Mutating a minibinder against an archaeal methylase

The starting design is an 87-residue minibinder that lays its first and third helices across a mostly helical surface of its target, an archaeal methylase involved in ubiquinone/menaquinone biosynthesis. All structures and binding changes here are computed, not measured.

Target sequence: MADEPVPVGASNERVRATYDRVAGVYERLLGPVEAPSQRRAVALLAAEADLGLAGARVVEVGCGPGGRLADLRRRVGQDGTVVGLDAAPAMADRAQGRGGTAVLGDARRLPLAAGSVDAVCALDVLELFSASDLRRVLREVTRVLRPGGLLCVAAMTTADVPDSRFLRAYERLYRGVPGAGRVGCRPVDVGGALAETGFAVVRRERAVRAGVWPVACVVARPR

Starting design: MSKEGARMLYIFFRVLLATLLKLVEEFQKFGKVSPEEERKANELKEKIKKLYNEAAAETITPDEVRTKFHDYVAEFAIIELDNAERN

Predicted starting complex, target first:
């Protein structure tokens, strides 16, 4: 895709529309692949949370089209709240009404007051950030979580990858695609990132995505 | 690339190809498709099925599977874009 020549002239509008549509197709392709491990991560969060998240104030950062918001809404119940946040307007629009309020926002500067939420979910979103931006996101998560609040992560992990050539081939799948940086193109050292930013892991499970890819499902708490 | 790594890529692309096939089928079922769009979608589905079988049999390289997969995604996106612009 990204390697193909781009025609010049009056077709630039159509070329851009094509790239946008390609990105949308990739998002729809990856949704079913991502869902099982995301559901598992949310289940681990509920198992560690007070009252299974009943009554909790929950934020999903990088909610995409909102595939997990209905599950979170069901778990928090009538007395709880769920907010989905995504930096892409099209994603926030798609997520709206799927069990909670969807808002446009940047995880590096969350539009939430300190101590205002009981749990944050980051499901296949941490892969989108550089190392420095990832630290910024995790500091913001710490700020908005109440004392004793929980962070839930699902992310493709660098652990248990067979070899570096396999990882490079995987990255080539996503690196050249318009919008690919929004779909988690690169596995993350979740444990390292959490340790560097003052989180203690309270629950960890390894999941397998599409039968082959190691995924870290982690529940953590700021120290 | 190791044999284990290559096998994992074949499995991964087969999952993606099966999902793409389903997206094309849903487009045909629920979109307002023209006869031309229907023809293009049917041709694309046959190419997806063929690539799936080649990946399962490992008769082409992982790089060839990757390249064709990306081409088929782009092809579907163009079919959808043409449909959206017509409607």

On the binder's first helix, Met8, Leu9, Ile11, Phe12 and Phe13 cover a hydrophobic target patch that includes Phe166, Tyr170, Leu173, Val212 and Trp213, while Thr19, Leu20 and Leu23 gather around target Leu29. The third helix runs past target Tyr26 and Val25 and ends in acidic residues that pair with target Arg28 and Arg14.

1. Could M8Q weaken the interaction with the target? Unlikely; predicted binding stays similar. The binder's Met8 lies against target Pro162, Phe166 and Val212. Glutamine keeps only Phe166 but hydrogen-bonds to its backbone, while binder Leu9 loses touch with that residue. The new bond may offset the lost packing, and the starting design stands.

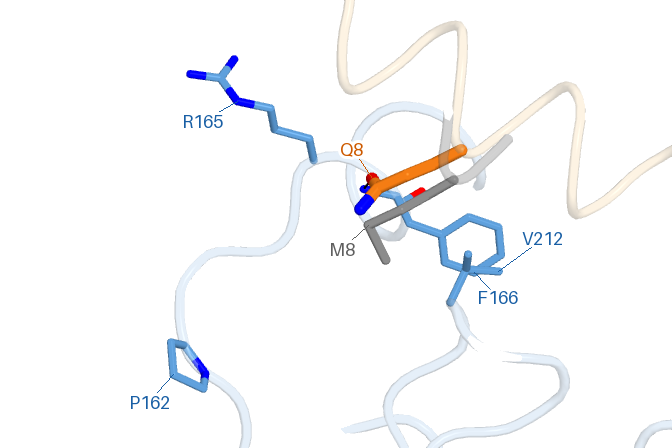
M8Q is shown with the old side chain in gray, the new one in orange, and target Pro162, Arg165, Phe166 and Val212 in blue. The close-ups each come from a single predicted structure, whose polar contacts are dashed; the text goes by what most predictions agree on, which may be fewer bonds.

2. Can E80L be regarded as beneficial for engaging the target? No, it is predicted to be highly detrimental. On the binder's third helix, Glu80 rests against target Arg21 and forms a salt bridge with Arg28. Leucine probably suits this positively charged spot poorly, though the variant cannot be placed reliably on the target. Glu80 stays.

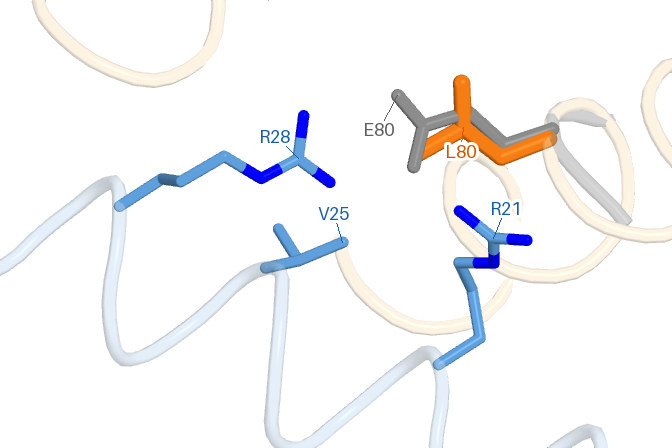
E80L is laid onto the earlier design's pose, beside target Arg21, Val25 and Arg28.

3. Would D82N make the binder hold the target any differently from the best design so far? No, essentially no differently in the model. The salt bridge from binder Asp82 to target Arg14 becomes a hydrogen bond. A neutral polar partner seems sufficient, perhaps because binder Glu85 also pairs with that arginine. The mutation is not kept.

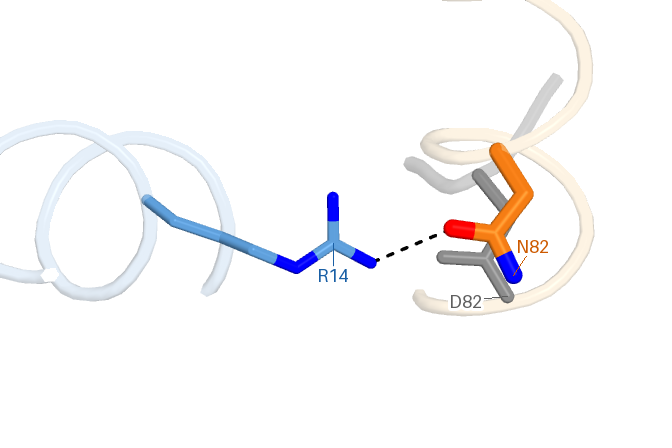
D82N is shown with target Arg14.

4. Could M8I loosen the binder's hold? Unlikely; it is expected to stay similar. Isoleucine retains target Phe166 and Val212 and trades Pro162 for Trp213. Other contacts come and go, with binder Leu9, for example, gaining target Leu173 and losing Phe166. One hydrophobic arrangement appears about as good as the other, so Met8 remains.

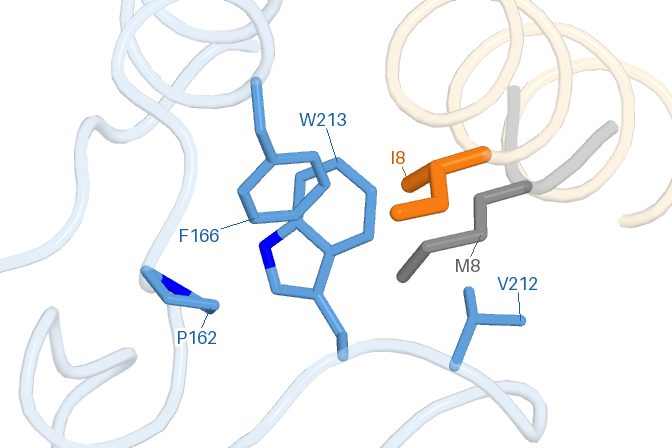
M8I is shown among target Pro162, Phe166, Val212 and Trp213.

5. Can M8F be counted as a benefit to binding? No, it is predicted to be inconsequential. The ring touches target Phe166 and Val212, as methionine does, but not Pro162. Elsewhere, binder Arg66 gains a hydrogen bond to the backbone of target Arg175. Extra hydrophobic bulk seems to add little, and the design is unchanged.

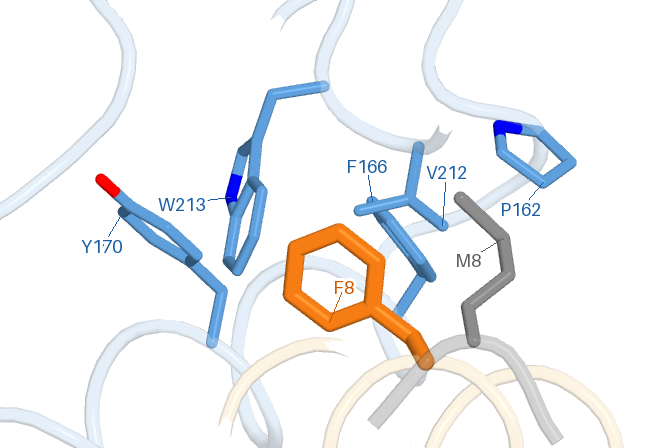
M8F appears with target Pro162, Phe166, Tyr170, Val212 and Trp213.

6. Would I11V change how strongly the design binds? No, computed binding is essentially the same. Valine, one carbon smaller, still meets target Val212, although binder Val15 loses contact with target Ala210. This part of the first helix seems to tolerate a small trim, but the mutation is not carried forward.

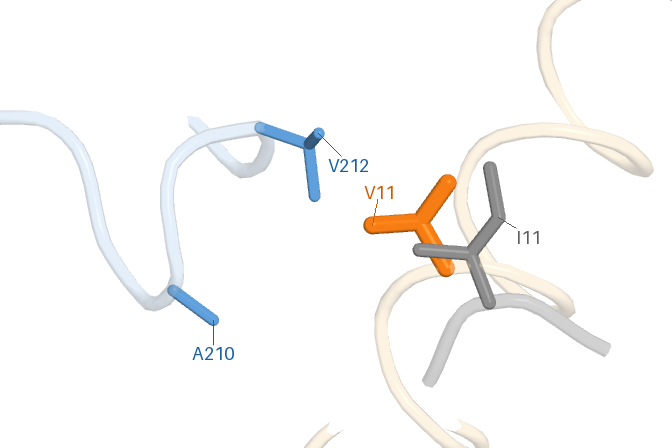
I11V is shown beside target Ala210 and Val212.

7. Could M8D weaken the interaction? Unlikely; it is predicted to strengthen it. Aspartate gives up target Pro162, keeps Phe166 and Val212, and forms a salt bridge with Arg165. Binder Met1, Glu4 and Leu9 also gain contacts with target Ala169, Arg165 and Leu173, respectively. Charge pairing plausibly supplies what glutamine, isoleucine and phenylalanine cannot. This variant becomes the best design so far.

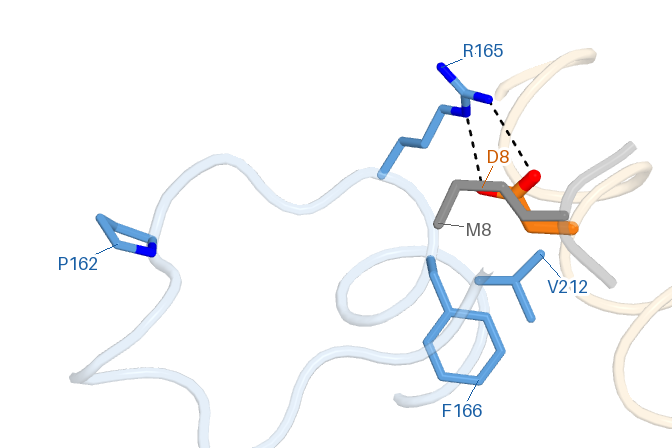
M8D is shown with target Pro162, Arg165, Phe166 and Val212.

8. Can T19R, added to M8D, be regarded as beneficial? Yes, the model finds it beneficial. On the first helix, binder Thr19 touches only target Leu29. Arginine keeps that contact, reaches Pro32 and hydrogen-bonds to the backbones of Arg28 and Leu29, so its length and donor groups probably help. Among other shifts, binder Arg66 bonds to the backbone of target Leu173, and binder Glu80 adds a salt bridge to target Arg21. M8D+T19R is now the best design so far.

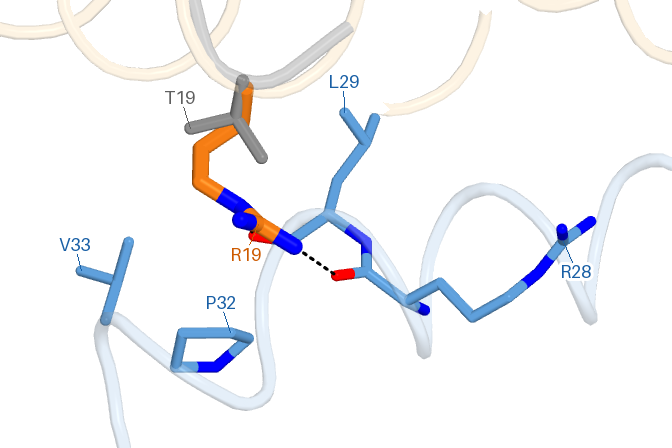
T19R appears alongside target Arg28, Leu29, Pro32 and Val33.

9. Would E4D bind any differently from the best design so far? Yes, far more weakly, according to the prediction. Early in the first helix, aspartate preserves the charge of binder Glu4 and its contact with target Arg165. The distant bond from binder Arg66 to target Leu173 disappears, but the contacts do not readily explain so large a drop. Glu4 is retained.

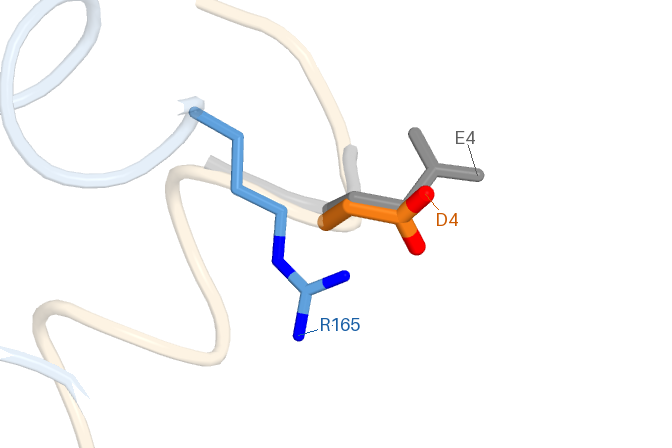
E4D is shown next to target Arg165.

10. Could L23F weaken the interaction with the target? Yes, it is expected to weaken it greatly. Phenylalanine meets target Arg28 and Leu29 just as binder Leu23 does, yet contacts toward the helix's other end vanish, including the salt bridge from binder Asp8 to target Arg165. The bulkier ring may shift the whole helix. Leu23 stays.

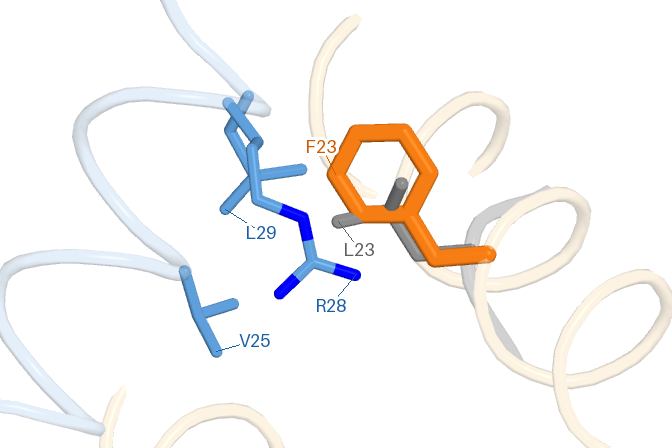
L23F is shown with target Val25, Arg28 and Leu29.

11. Can F12V be considered helpful for engaging the target? No, it is very detrimental in the model. Binder Phe12 nestles among target Phe166, Tyr170, Val183 and Trp213, whereas valine reaches only Phe166 and Trp213. Binder His70 also loses its hydrogen bond to target Tyr174. The small side chain likely leaves this aromatic pocket underfilled, and the variant is dropped.

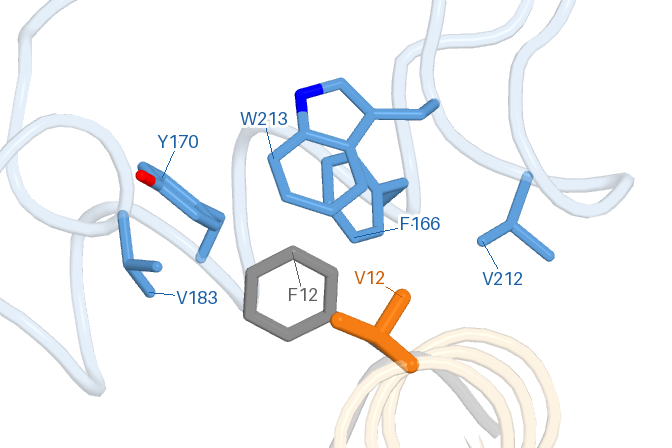
F12V appears among target Phe166, Tyr170, Val183, Val212 and Trp213.

12. Would A74R alter the binder's grip? Yes, its predicted grip is much weaker. On the third helix, binder Ala74 only grazes target Pro5 and Val22. Arginine settles against Val22, and binder Leu16 gains target Leu30, but binder Met1 and Glu4 lose contacts. A long, charged side chain here may disturb how the binder sits. Ala74 is kept.

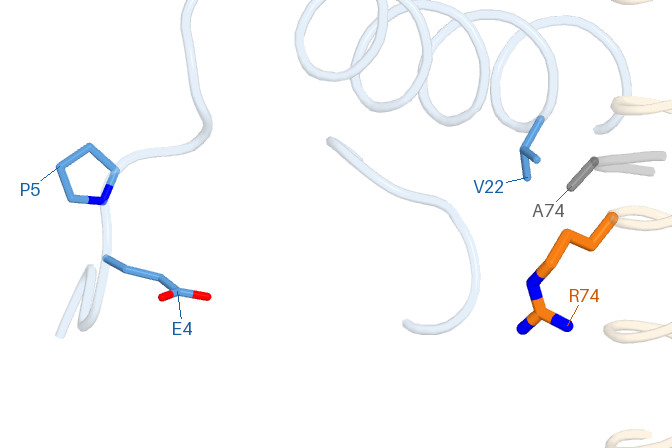
A74R is shown near the target's Glu4, Pro5 and Val22.

13. Could F76M weaken binding? Unlikely; modelled binding stays about level. Like the binder's Phe76, methionine leans from the third helix onto target Val25, and binder Leu16 picks up target Leu29. A flexible hydrophobic chain apparently serves as well as a ring. The best design so far is unchanged.

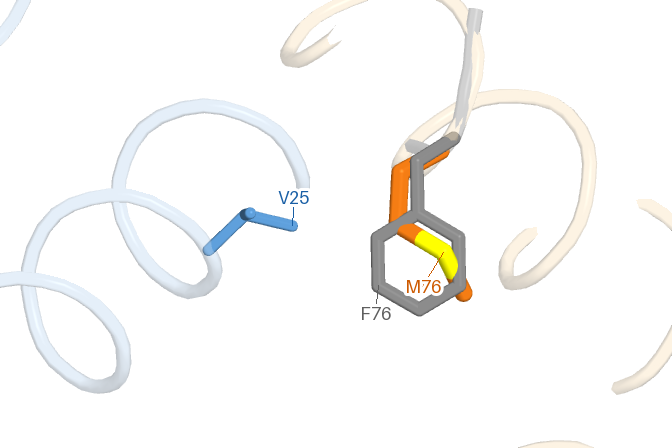
F76M is shown beside target Val25.

14. Can L9W be regarded as beneficial for binding? No, it is computed to be severely detrimental. Binder Leu9 fits against target Phe166, Ala169, Tyr170 and Leu173. Tryptophan keeps only Tyr170 and adds Trp213, while binder Asp8 loses its salt bridge and binder Phe12 parts from target Phe166. The large indole probably crowds its neighbours, and Leu9 remains.

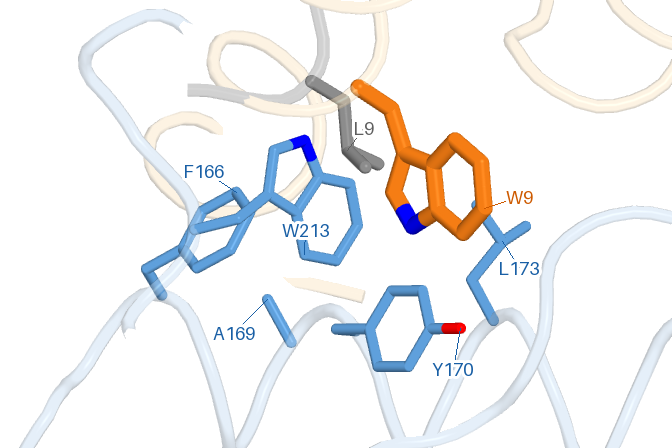
L9W appears with target Phe166, Ala169, Tyr170, Leu173 and Trp213.

15. Would F69M bind any differently from the best design so far? Yes, it is predicted to bind far more weakly. On the third helix, binder Phe69 presses against target Tyr26 and Leu29, but methionine finds no lasting partner. Binder Phe12 and Phe13 also lose target Val183 and Tyr174, respectively, suggesting that the rigid ring supports packing by both helices. Phe69 stays.

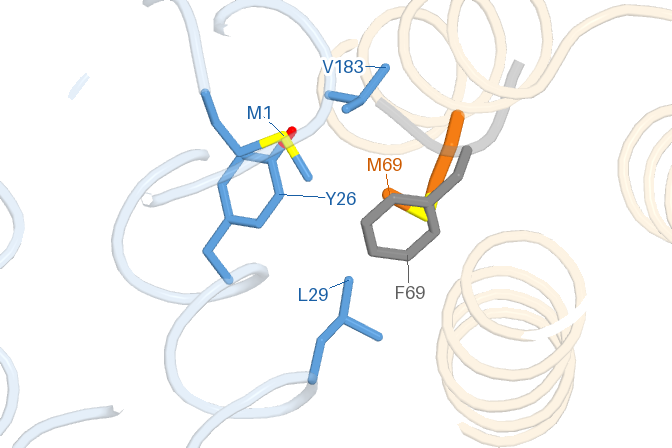
F69M is shown with the target's Met1, Tyr26, Leu29 and Val183.

16. Could A77R weaken the interaction? Yes, the predicted loss is large. Binder Ala77 sits against target Arg21 and Val22, where an arginine would plausibly bring both crowding and charge repulsion. The model gives no dependable placement for this variant, so its new contacts are unknown. It is set aside.

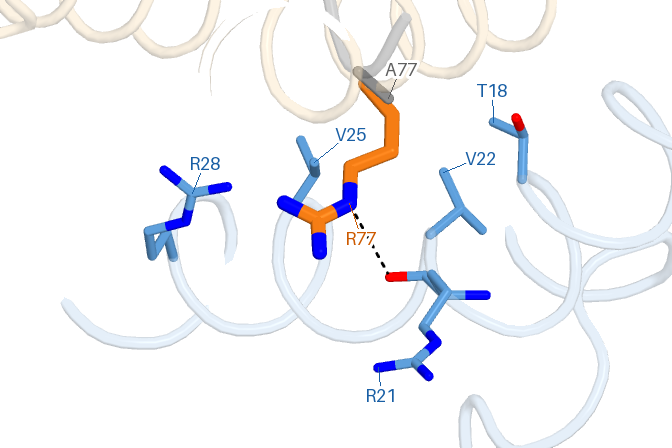
A77R is overlaid on the earlier design's pose, with target Thr18, Arg21, Val22, Val25 and Arg28.

The best design overall is M8D+T19R, which is predicted to bind far better than the starting design and has a confidently modelled interface.

Final design: MSKEGARDLYIFFRVLLARLLKLVEEFQKFGKVSPEEERKANELKEKIKKLYNEAAAETITPDEVRTKFHDYVAEFAIIELDNAERN

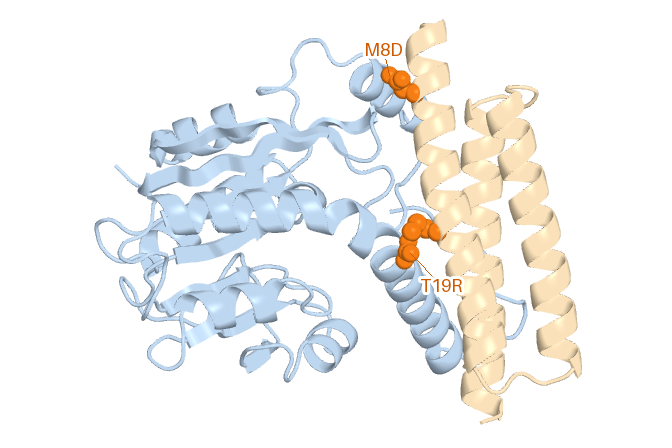
The whole final complex shows the target in pale blue, the binder in pale orange and the side chains that differ from the start as orange spheres.

Against this target, the predictions favor a closely fitted hydrophobic centre: binder Leu9 and Phe12 against target Phe166 and Tyr170, binder Leu23 against target Leu29, and the ring of binder Phe69 against target Tyr26. Around it, they favor acidic side chains at binder position 8, facing target Arg165, and position 80, facing target Arg21 and Arg28. They also prefer an arginine at position 19 that reaches the target's backbone and, for unclear reasons, glutamate over aspartate at position 4.

Binder positions 11, 76 and 82 tolerate the conservative mutations tried. The predictions argue against enlarging the binder's Leu9 or Leu23, removing the rings of Phe12 or Phe69, making Glu80 hydrophobic, or replacing the small Ala74 or Ala77 with arginine.